Substitutions in a nanobody designed against the toxin HigB-1

Target, toxin HigB-1 from Bacteroidota: MTLVTRKDMISSFGSKATEQIWNGIRVKKIPIEVQNVGRRKLRMLNNSQDISDLRIPPSNRLEKLSGKLSDYYSIRINKQWRIMFLWDKGNASEVEIIDYH

Starting nanobody (VHH): EVQLVESGGGLVQPGGSLRLSCAASGRTSRFKGMAWYRQAPGKGRELVAGIKYGVFTKYADSVKGRFTISRDNAKNTLYLQMNSLRPEDTAVYYCAAAVKGPAGTYDFDEEDFDYWGQGTLVTVSS

Modelled complex:
């Protein structure tokens, strides 16, 4: 029996850097503020039950991307950085903190 | 299994243009990151331009505004449009691809690439 304890909605990371940030490891090439805010928003993503939960707070600016990225959603860390991810059946996958400018 | 084949190199006058192509073939051709590197005689190999997810691009300072990287996912082909060519752009140009993207969005470290092409020579000379 798999114990499903309202668990981690994040099933995979899209980059090693994002996984390191999730685990509390500092990544040299990403601004520290982005890492700190990003980690908080990764926790928010991990605790979300439905994609619409991420519309709160509005500063997330939850967006379904278009064009070549049409399978992805994003939420903002700041004007330049976002968390980009796939969402399917209550799971976030390929989750990545990305410089989106 | 995976093969990258560059084409489009050649001899061109300063101020001219060339378009390089890199055709990818093989069973696992979905790359998150692709890039063009170049190596001039007697120099190390350097990044020219990289692209992640087909949309996030980075350019070497020496080529910004003159070169444009793009990717046609349907044809599994990477392009480099080179305009306003200069003699210092003379080099062998290599296509590179990574199955998992580079660690950062705009971090195209050479060691992150899994596959490399054989190179195509670009010579810019009057």
């Amino acid at each position: 029996m798999t114990l499903v304890t309202r668990k981690d909605m994040i099933s995979s990371f899209g980059s090693k850097a994002t996984e390191q940030i999730w685990n509390g490891i500092r990544v040299k090439k990403i601004p520290i503020e982005v890492q700190n805010v990003g980690r908080r928003k990764l926790r928010m993503l991990n605790n979300s039950q439905d994609i619409s939960d991420l519309r709160i707070p509005p500063s997330n600016r939850l967006e379904k991307l278009s064009g070549k990225l049409s399978d992805y959603y994003s939420i903002r860390i700041n004007k330049q950085w976002r968390i980009m991810f796939l969402w399917d059946k209550g799971n976030a996958s390929e989750v990545e903190i990305i410089d989106y400018h | 299994e995976v093969q990258l084949v560059e084409s489009g190199g050649g001899l061109v006058q300063p101020g001219g243009s060339l378009r390089l192509s890199c055709a990818a073939s093989g069973r696992t051709s979905r790359f998150k990151g692709m890039a063009w590197y170049r190596q001039a005689p007697g120099k190390g190999r350097e990044l020219v331009a990289g692209i992640k997810y087909g949309v996030f691009t980075k350019y070497a300072d020496s080529v910004k505004g003159r070169f444009t990287i793009s990717r046609d996912n349907a044809k599994n082909t990477l392009y480099l449009q080179m305009n306003s060519l200069r003699p210092e752009d003379t080099a062998v140009y290599y296509c590179a691809a990574a199955v998992k993207g580079p660690a950062g969005t705009y971090d195209f470290d050479e060691e992150d690439f899994d596959y490399w092409g054989q190179g195509t020579l670009v010579t810019v000379s009057s």

All structures and all changes in binding described here come from computation, not experiment. Residues are numbered sequentially along each chain, without an antibody numbering scheme.

The site combines acidic target residues (Glu94, Glu96, Asp99), a largely nonpolar patch (Leu69, Tyr72, Met84, Ile98, Tyr100) and the loop lysines Lys29 and Lys68. In the starting binder, Lys32 of CDR1 pairs with Glu94 and Lys52 of CDR2 with Glu96, while Tyr53, Val55 and Phe56 cover the patch. In the binder's CDR3, Thr105 and Tyr106 contact Asp99, and Asp107 and Asp109 form salt bridges with Lys29. Each variant is made from, and compared with, the best sequence so far, called the working design.

(1) With tyrosine in place of Lys52, the interaction with the target is predicted to benefit. The lysine's salt bridge to target Glu96 disappears, and the tyrosine makes no lasting contact. However, binder Lys32 takes over Glu96, and binder Lys100 and Gly101 engage target Gly14, although contacts with Ile98 and Asp99 are lost. The gain therefore appears indirect. This variant becomes the working design.

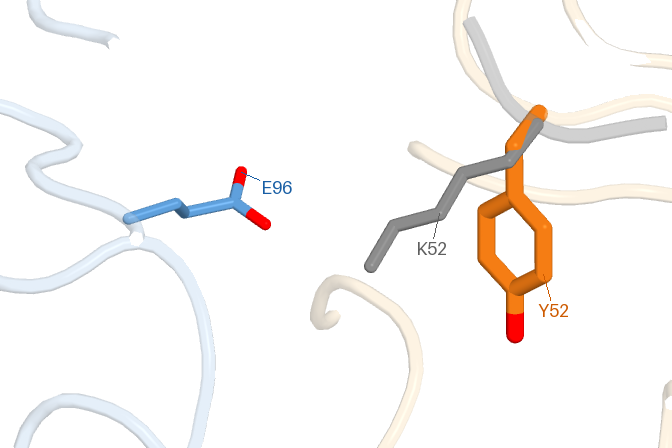
Tyrosine (orange) in place of binder Lys52 (gray), with target Glu96 (blue). These views use one predicted model apiece and draw its polar contacts as dashes; the text goes by what most predictions agree on, which may be fewer bonds.

(2) Threonine in place of Gly104 gives, by the model's reckoning, a weaker binder than the working design. The threonine rests against target Lys29, Ile30 and Trp81, which glycine only grazes. Elsewhere, binder Lys32 loses Glu96 and binder Lys100 loses its hydrogen bond to the backbone of target Phe13, which may outweigh the added packing. The substitution is not retained.

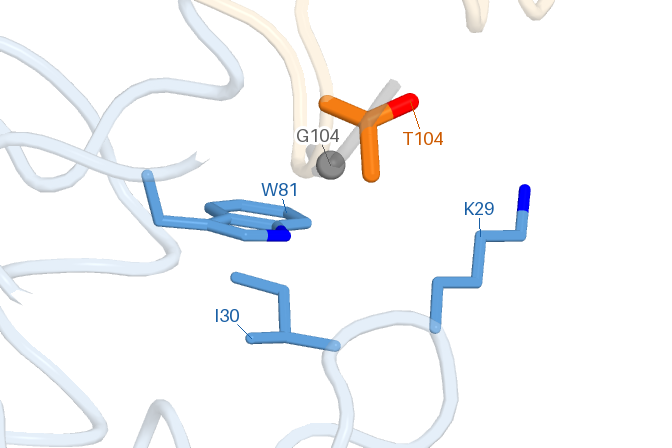
Threonine in place of Gly104, with target Lys29, Ile30 and Trp81.

(3) Against the working design, the variant with threonine in place of Gly104 and aspartate in place of Tyr106 wins on predicted affinity. Thr104 lies against target Trp81, binder Ala103 reaches Lys29, and binder Thr105 regains contacts with Ile98 and Asp99. Asp106 gives up the tyrosine's packing and hydrogen bond at target Asp99 and puts a like charge beside it. Comparison with variant 2 nevertheless indicates that aspartate helps when Thr104 is present, perhaps by letting the loop settle differently. Both substitutions are carried forward.

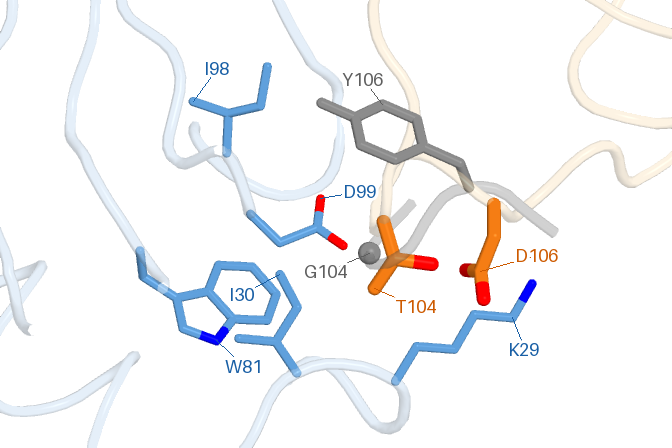
Threonine in place of Gly104 and aspartate in place of Tyr106, with target Lys29, Ile30, Trp81, Ile98 and Asp99.

(4) With leucine in place of Ala103 and asparagine in place of Asp107, the modelled interaction suffers greatly. Leucine contacts target Ala17 instead of Lys29, and the neutral asparagine cannot keep the aspartate's salt bridge to that lysine. A looser hold on Lys29 is a plausible cause, to which either substitution could contribute. Neither is kept.

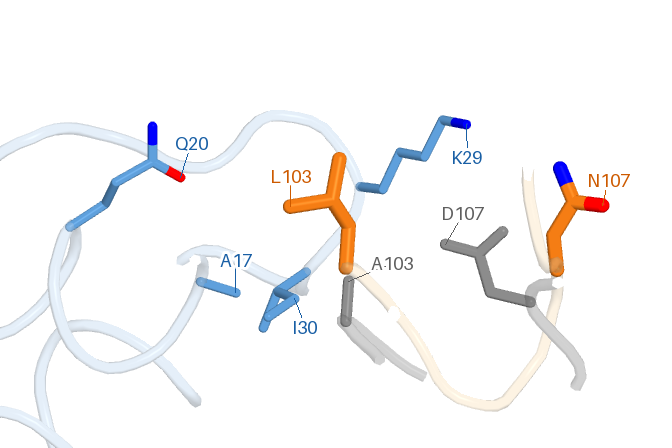
Leucine in place of Ala103 and asparagine in place of Asp107, with target Ala17, Gln20, Lys29 and Ile30.

(5) Lysine in place of Asp109 is computed to make a much weaker binder. A salt bridge with target Lys29 becomes a close approach between positive charges, and binder Ala103 also loses contact with that residue. Repulsion probably contributes, along with lost hydrogen bonds to the target backbone at Phe13 and Gly14. The working design stands.

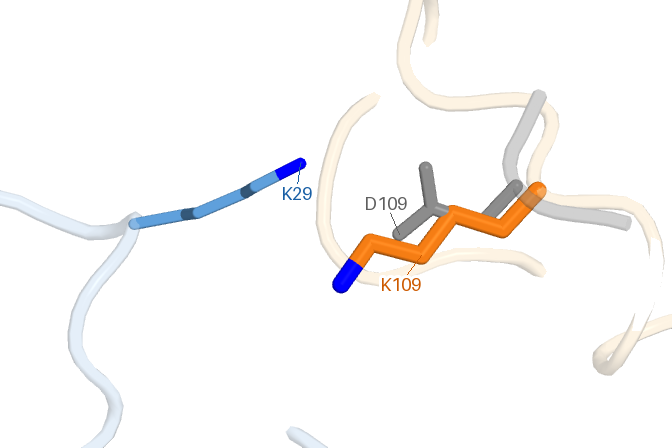
Lysine in place of Asp109, with target Lys29.

(6) The variant with leucine in place of Phe31 and phenylalanine in place of Asp107 loses heavily on predicted affinity and is discarded. It cannot be placed reliably on the target, so its contacts are unknown. Beforehand, Phe31 has no stable contact whereas Asp107 pairs with target Lys29, which casts suspicion on the lost charge without isolating it.

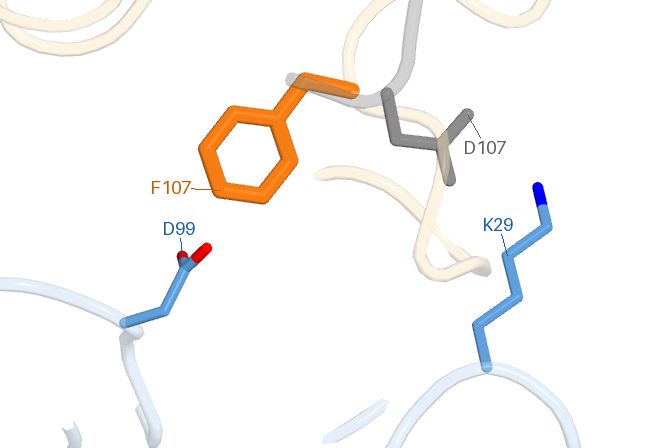
Phenylalanine in place of Asp107, laid onto the earlier design's pose, with target Lys29 and Asp99.

(7) With arginine in place of Lys32, the interaction is expected to suffer severely. Arginine keeps the salt bridges to target Glu94 and Glu96 but lacks the lysine's hydrogen bond to the Gly14 backbone, and CDR3 loses hydrogen bonds to target Phe13 and Asp99. Since charge is conserved, the bulkier guanidinium group may be a poorer fit here. Lysine stays.

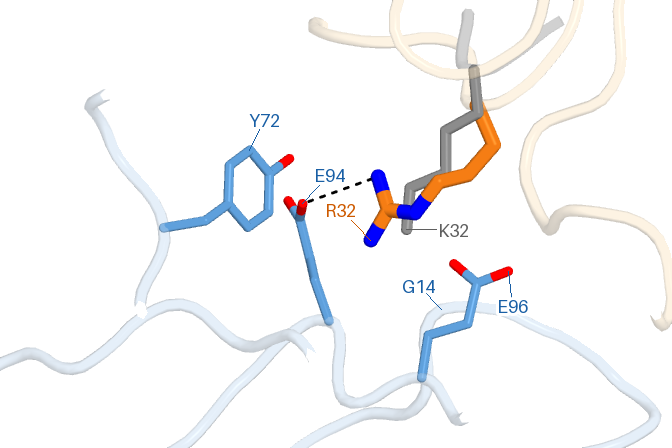
Arginine in place of Lys32, with target Gly14, Tyr72, Glu94 and Glu96.

(8) Histidine in place of Tyr52 and serine in place of Asp109 give, by the model's reckoning, a stronger binder. Neither tyrosine nor histidine at position 52 holds a persistent target contact, and serine replaces the salt bridge to target Lys29 with a hydrogen bond. These contacts do not explain the gain, and neither substitution can be credited alone. Both enter the working design.

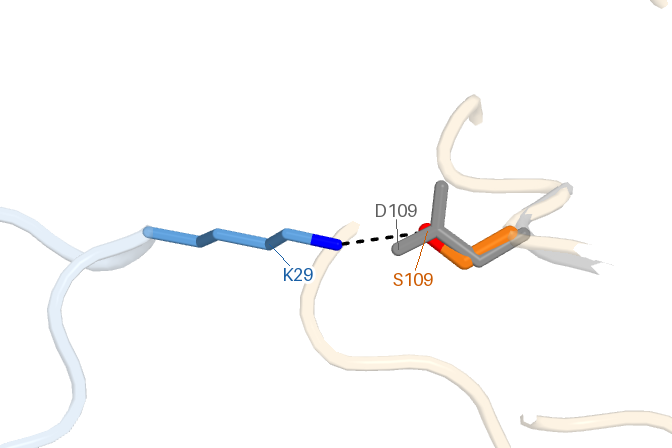
Serine in place of Asp109, with target Lys29.

(9) Against the working design, the variant with leucine in place of Tyr53 loses on computed affinity. Tyrosine lies across target Leu69, Met84, Glu96 and Ile98 and hydrogen-bonds to Glu96, whereas leucine reaches only Leu69. Hydrophobicity alone thus seems insufficient where a broad ring with a hydroxyl can serve both the nonpolar patch and the adjoining carboxylate. Tyrosine stays.

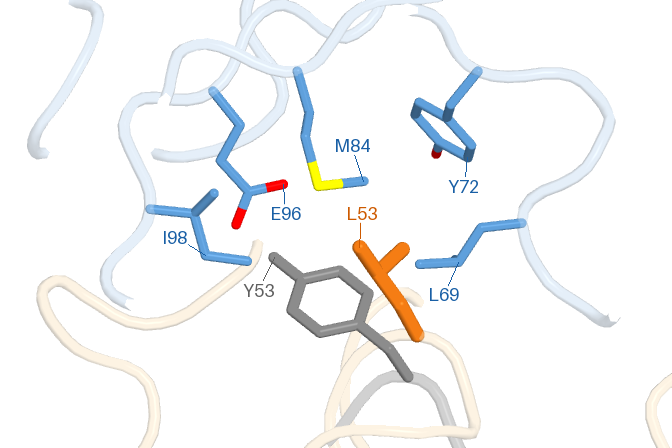
Leucine in place of Tyr53, with target Leu69, Tyr72, Met84, Glu96 and Ile98.

(10) With phenylalanine in place of Asp107 and aspartate in place of Ser109, the predicted interaction suffers greatly. The binder shifts on the target, and neither new residue maintains its predecessor's contact with target Lys29. Because earlier working designs accommodate Asp109, the loss of Asp107 is the likelier cause, and an acid two positions away apparently cannot stand in for it. The pair is dropped.

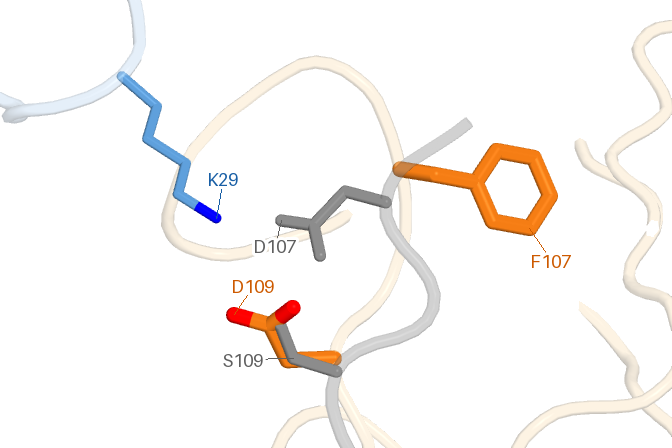
Phenylalanine in place of Asp107 and aspartate in place of Ser109, with target Lys29.

(11) Serine in place of Lys32 and aspartate in place of Tyr53 yield a far weaker binder in the model, with no dependable bound arrangement. Together they remove the positive partner of target Glu94 and Glu96, take the ring off the nonpolar patch and add an acid to the position that faces Glu96. Any of these could be costly, and neither substitution is kept.

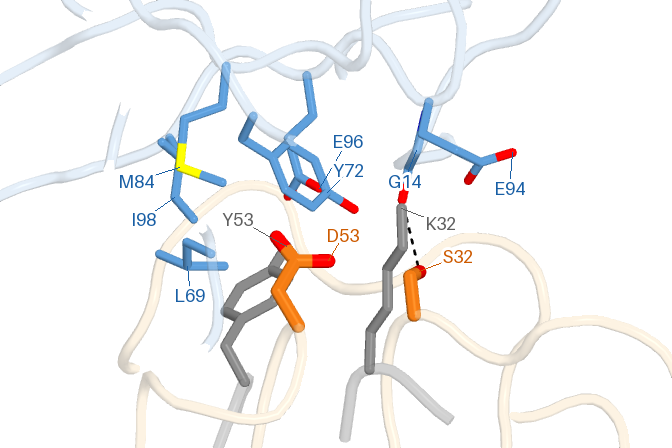
Serine in place of Lys32 and aspartate in place of Tyr53, with target residues including Gly14, Met84, Glu94 and Glu96.

(12) The variant with alanine in place of Thr105 and threonine in place of Asp107 loses by a wide margin on predicted affinity. Thr105 sits against target Ile98 and Asp99 and hydrogen-bonds to the latter, whereas alanine only brushes Asp99. Thr107 loses hold of target Lys29. Separate CDR3 attachments are disrupted at once, so the cost cannot be apportioned. The working design is unchanged.

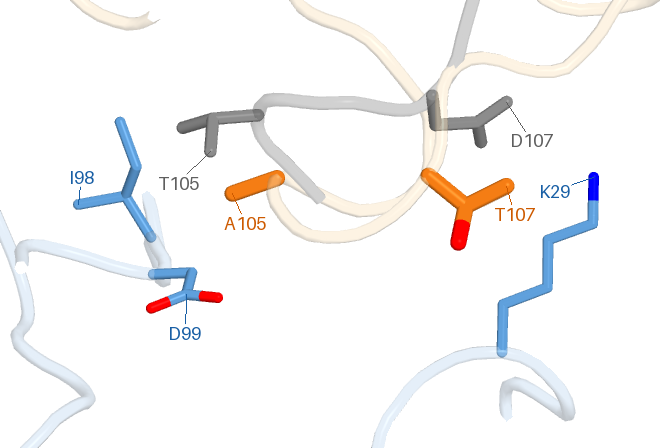
Alanine in place of Thr105 and threonine in place of Asp107, with target Lys29, Ile98 and Asp99.

(13) With arginine in place of Lys32 and valine in place of Thr104, the computed interaction suffers. Here arginine preserves the lysine's bonds to target Gly14, Glu94 and Glu96 and adds a hydrogen bond to Tyr72. Valine leans on target Trp81, whereas Thr104 in the working design touches Asp99. The contacts offer no clear reason for the decline, and the variant is set aside.

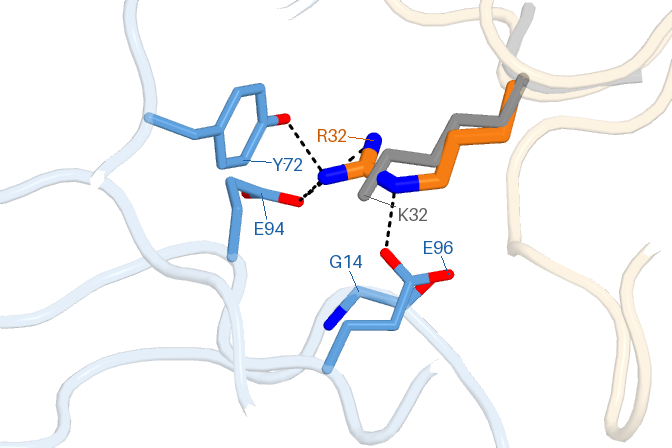
Arginine in place of Lys32, with target Gly14, Tyr72, Glu94 and Glu96.

(14) Valine in place of Lys32 and asparagine in place of Thr105 make, by the model's reckoning, a much weaker binder. Short and uncharged, valine keeps none of the lysine's links to target Gly14, Glu94 and Glu96. Asparagine hydrogen-bonds to the backbone of target Asp99 but lacks the threonine's packing there and on Ile98. Both losses may matter, and neither substitution is adopted.

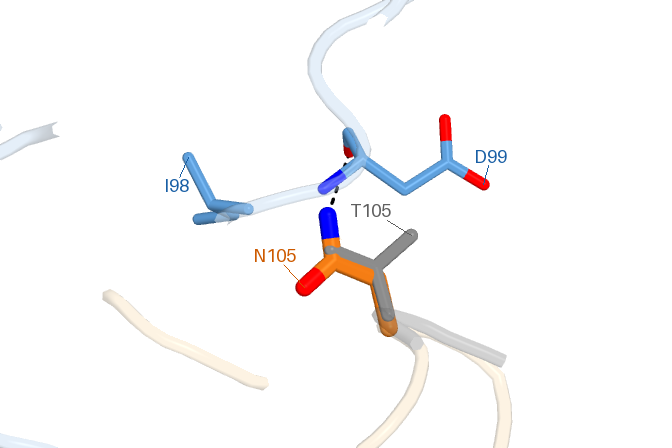
Asparagine in place of Thr105, with target Ile98 and Asp99.

(15) Against the working design, the variant with threonine in place of Pro102 and phenylalanine in place of Ala103 loses heavily on expected affinity. Proline lightly touches target Ser15 and alanine rests on Lys29, but no trustworthy complex emerges for their replacements. Lost loop rigidity or crowding by the ring could be responsible, though both are conjecture. The variant is discarded.

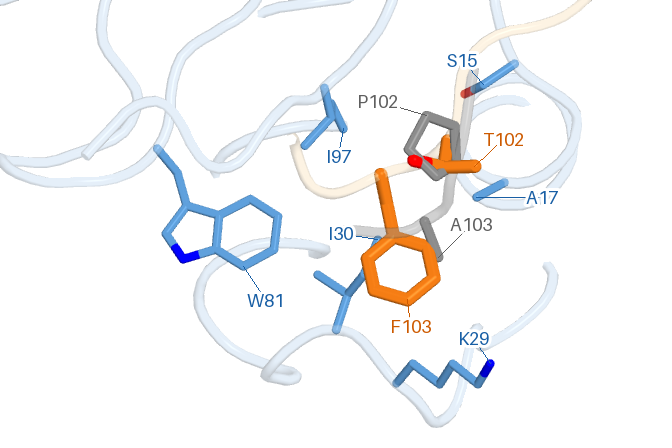
Threonine in place of Pro102 and phenylalanine in place of Ala103, with target residues including Ser15, Lys29 and Trp81.

(16) With arginine in place of Tyr53 and valine in place of Thr104, the interaction is predicted to suffer greatly. The substitutions remove the ring that covers target Leu69, Met84 and Ile98 and alter a residue that touches Asp99. The variant's position on the target is too uncertain for new contacts to be described, and it is not carried forward.

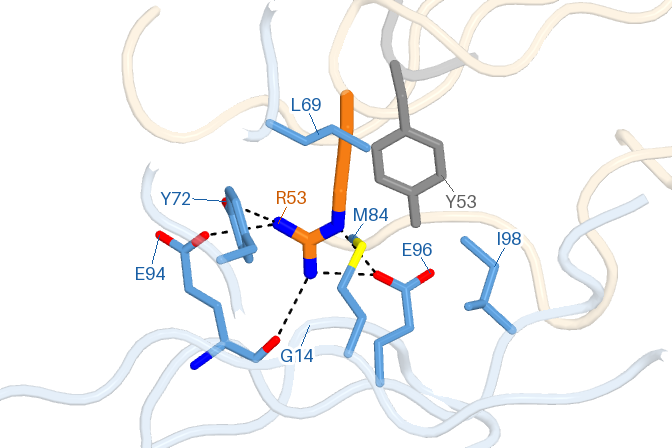
Arginine in place of Tyr53, with target residues including Leu69, Met84, Glu96 and Ile98.

(17) Arginine in place of Tyr53, on its own, is computed to give a far weaker binder. It contacts target Leu69, Tyr72 and Met84 and forms salt bridges with Glu94 and Glu96, but it leaves Ile98, and binder Lys32 loses its bonds to Gly14 and Glu96. The arginine may be competing for acids that Lys32 already serves. Its effect could also account for variant 16. Tyrosine is retained.

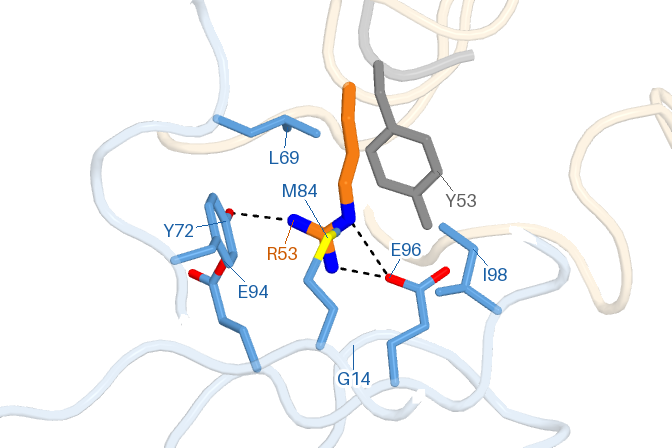
Arginine in place of Tyr53, with target residues including Gly14, Tyr72, Glu94 and Glu96.

(18) The variant with isoleucine in place of Gly54 and glutamine in place of Ser109 falls far behind on predicted affinity. Glycine only skims target Lys68, whereas isoleucine settles on Leu69, Tyr72 and Met84. The binder shifts, and its Tyr53 loses packing against Glu96 and Ile98, suggesting that the added bulk displaces the ring. Glutamine also lacks the serine's hydrogen bond to target Lys29, so the cause may be shared. Neither is kept.

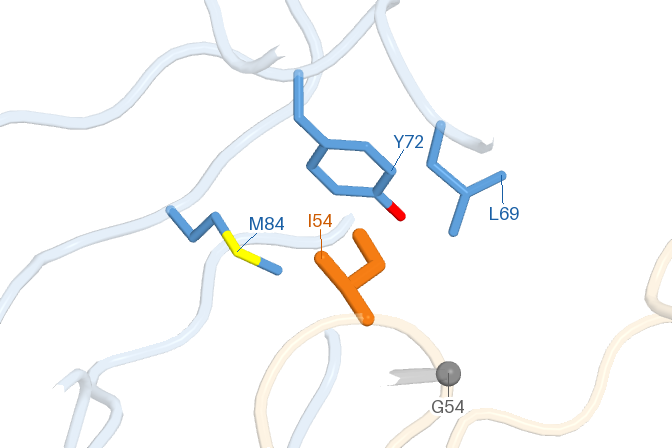
Isoleucine in place of Gly54, with the old binder laid onto the new pose, beside target Leu69, Tyr72 and Met84.

(19) With serine in place of Phe56 and isoleucine in place of Ser109, the modelled interaction suffers severely, and no binding mode can be assigned with confidence. Serine lacks the ring that meets target Tyr100, and the isoleucine side chain cannot hydrogen-bond to target Lys29. Either loss could contribute, and the working design stands.

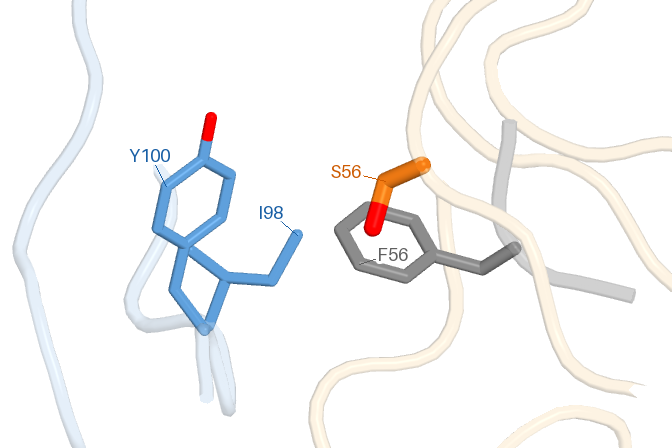
Serine in place of Phe56, with target Ile98 and Tyr100.

The best design overall is variant 8, which differs from the start in carrying His52, Thr104, Asp106 and Ser109. It is predicted to bind far better than the starting nanobody, and its interface is modelled with confidence.

Final design: EVQLVESGGGLVQPGGSLRLSCAASGRTSRFKGMAWYRQAPGKGRELVAGIHYGVFTKYADSVKGRFTISRDNAKNTLYLQMNSLRPEDTAVYYCAAAVKGPATTDDFSEEDFDYWGQGTLVTVSS

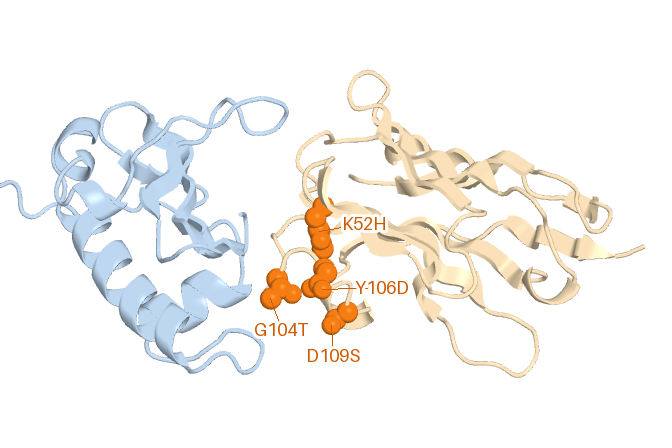
The final complex, with the target in pale blue, the binder in pale orange and the side chains that differ from the start as orange spheres.

The predictions favor a binder that meets target Glu94 and Glu96 with lysine at position 32 and covers Leu69, Met84 and Ile98 with tyrosine at position 53. In CDR3 they favor threonine at 105 against target Ile98 and Asp99, and aspartate at 107 opposite Lys29, supported by a small alanine at 103 and a short hydrogen-bond acceptor at 109. Binder Phe56 supplies an aromatic contact with target Tyr100, while binder Lys100 and Gly101 hold the target backbone at Phe13 and Gly14. Single substitutions show the sensitivity of positions 32, 53 and 109, whereas the case for the others rests on paired substitutions or contacts alone. Binder position 52 needs no direct contact, and 106 accepts aspartate alongside Thr104.

The predictions disfavor a positive charge at 109, arginine at 32 or 53 and, less certainly, added bulk at 54 or 103 and any removal of Asp107. New contacts tend not to pay when they disturb the existing hold on the target's acidic residues, its nonpolar patch or Lys29.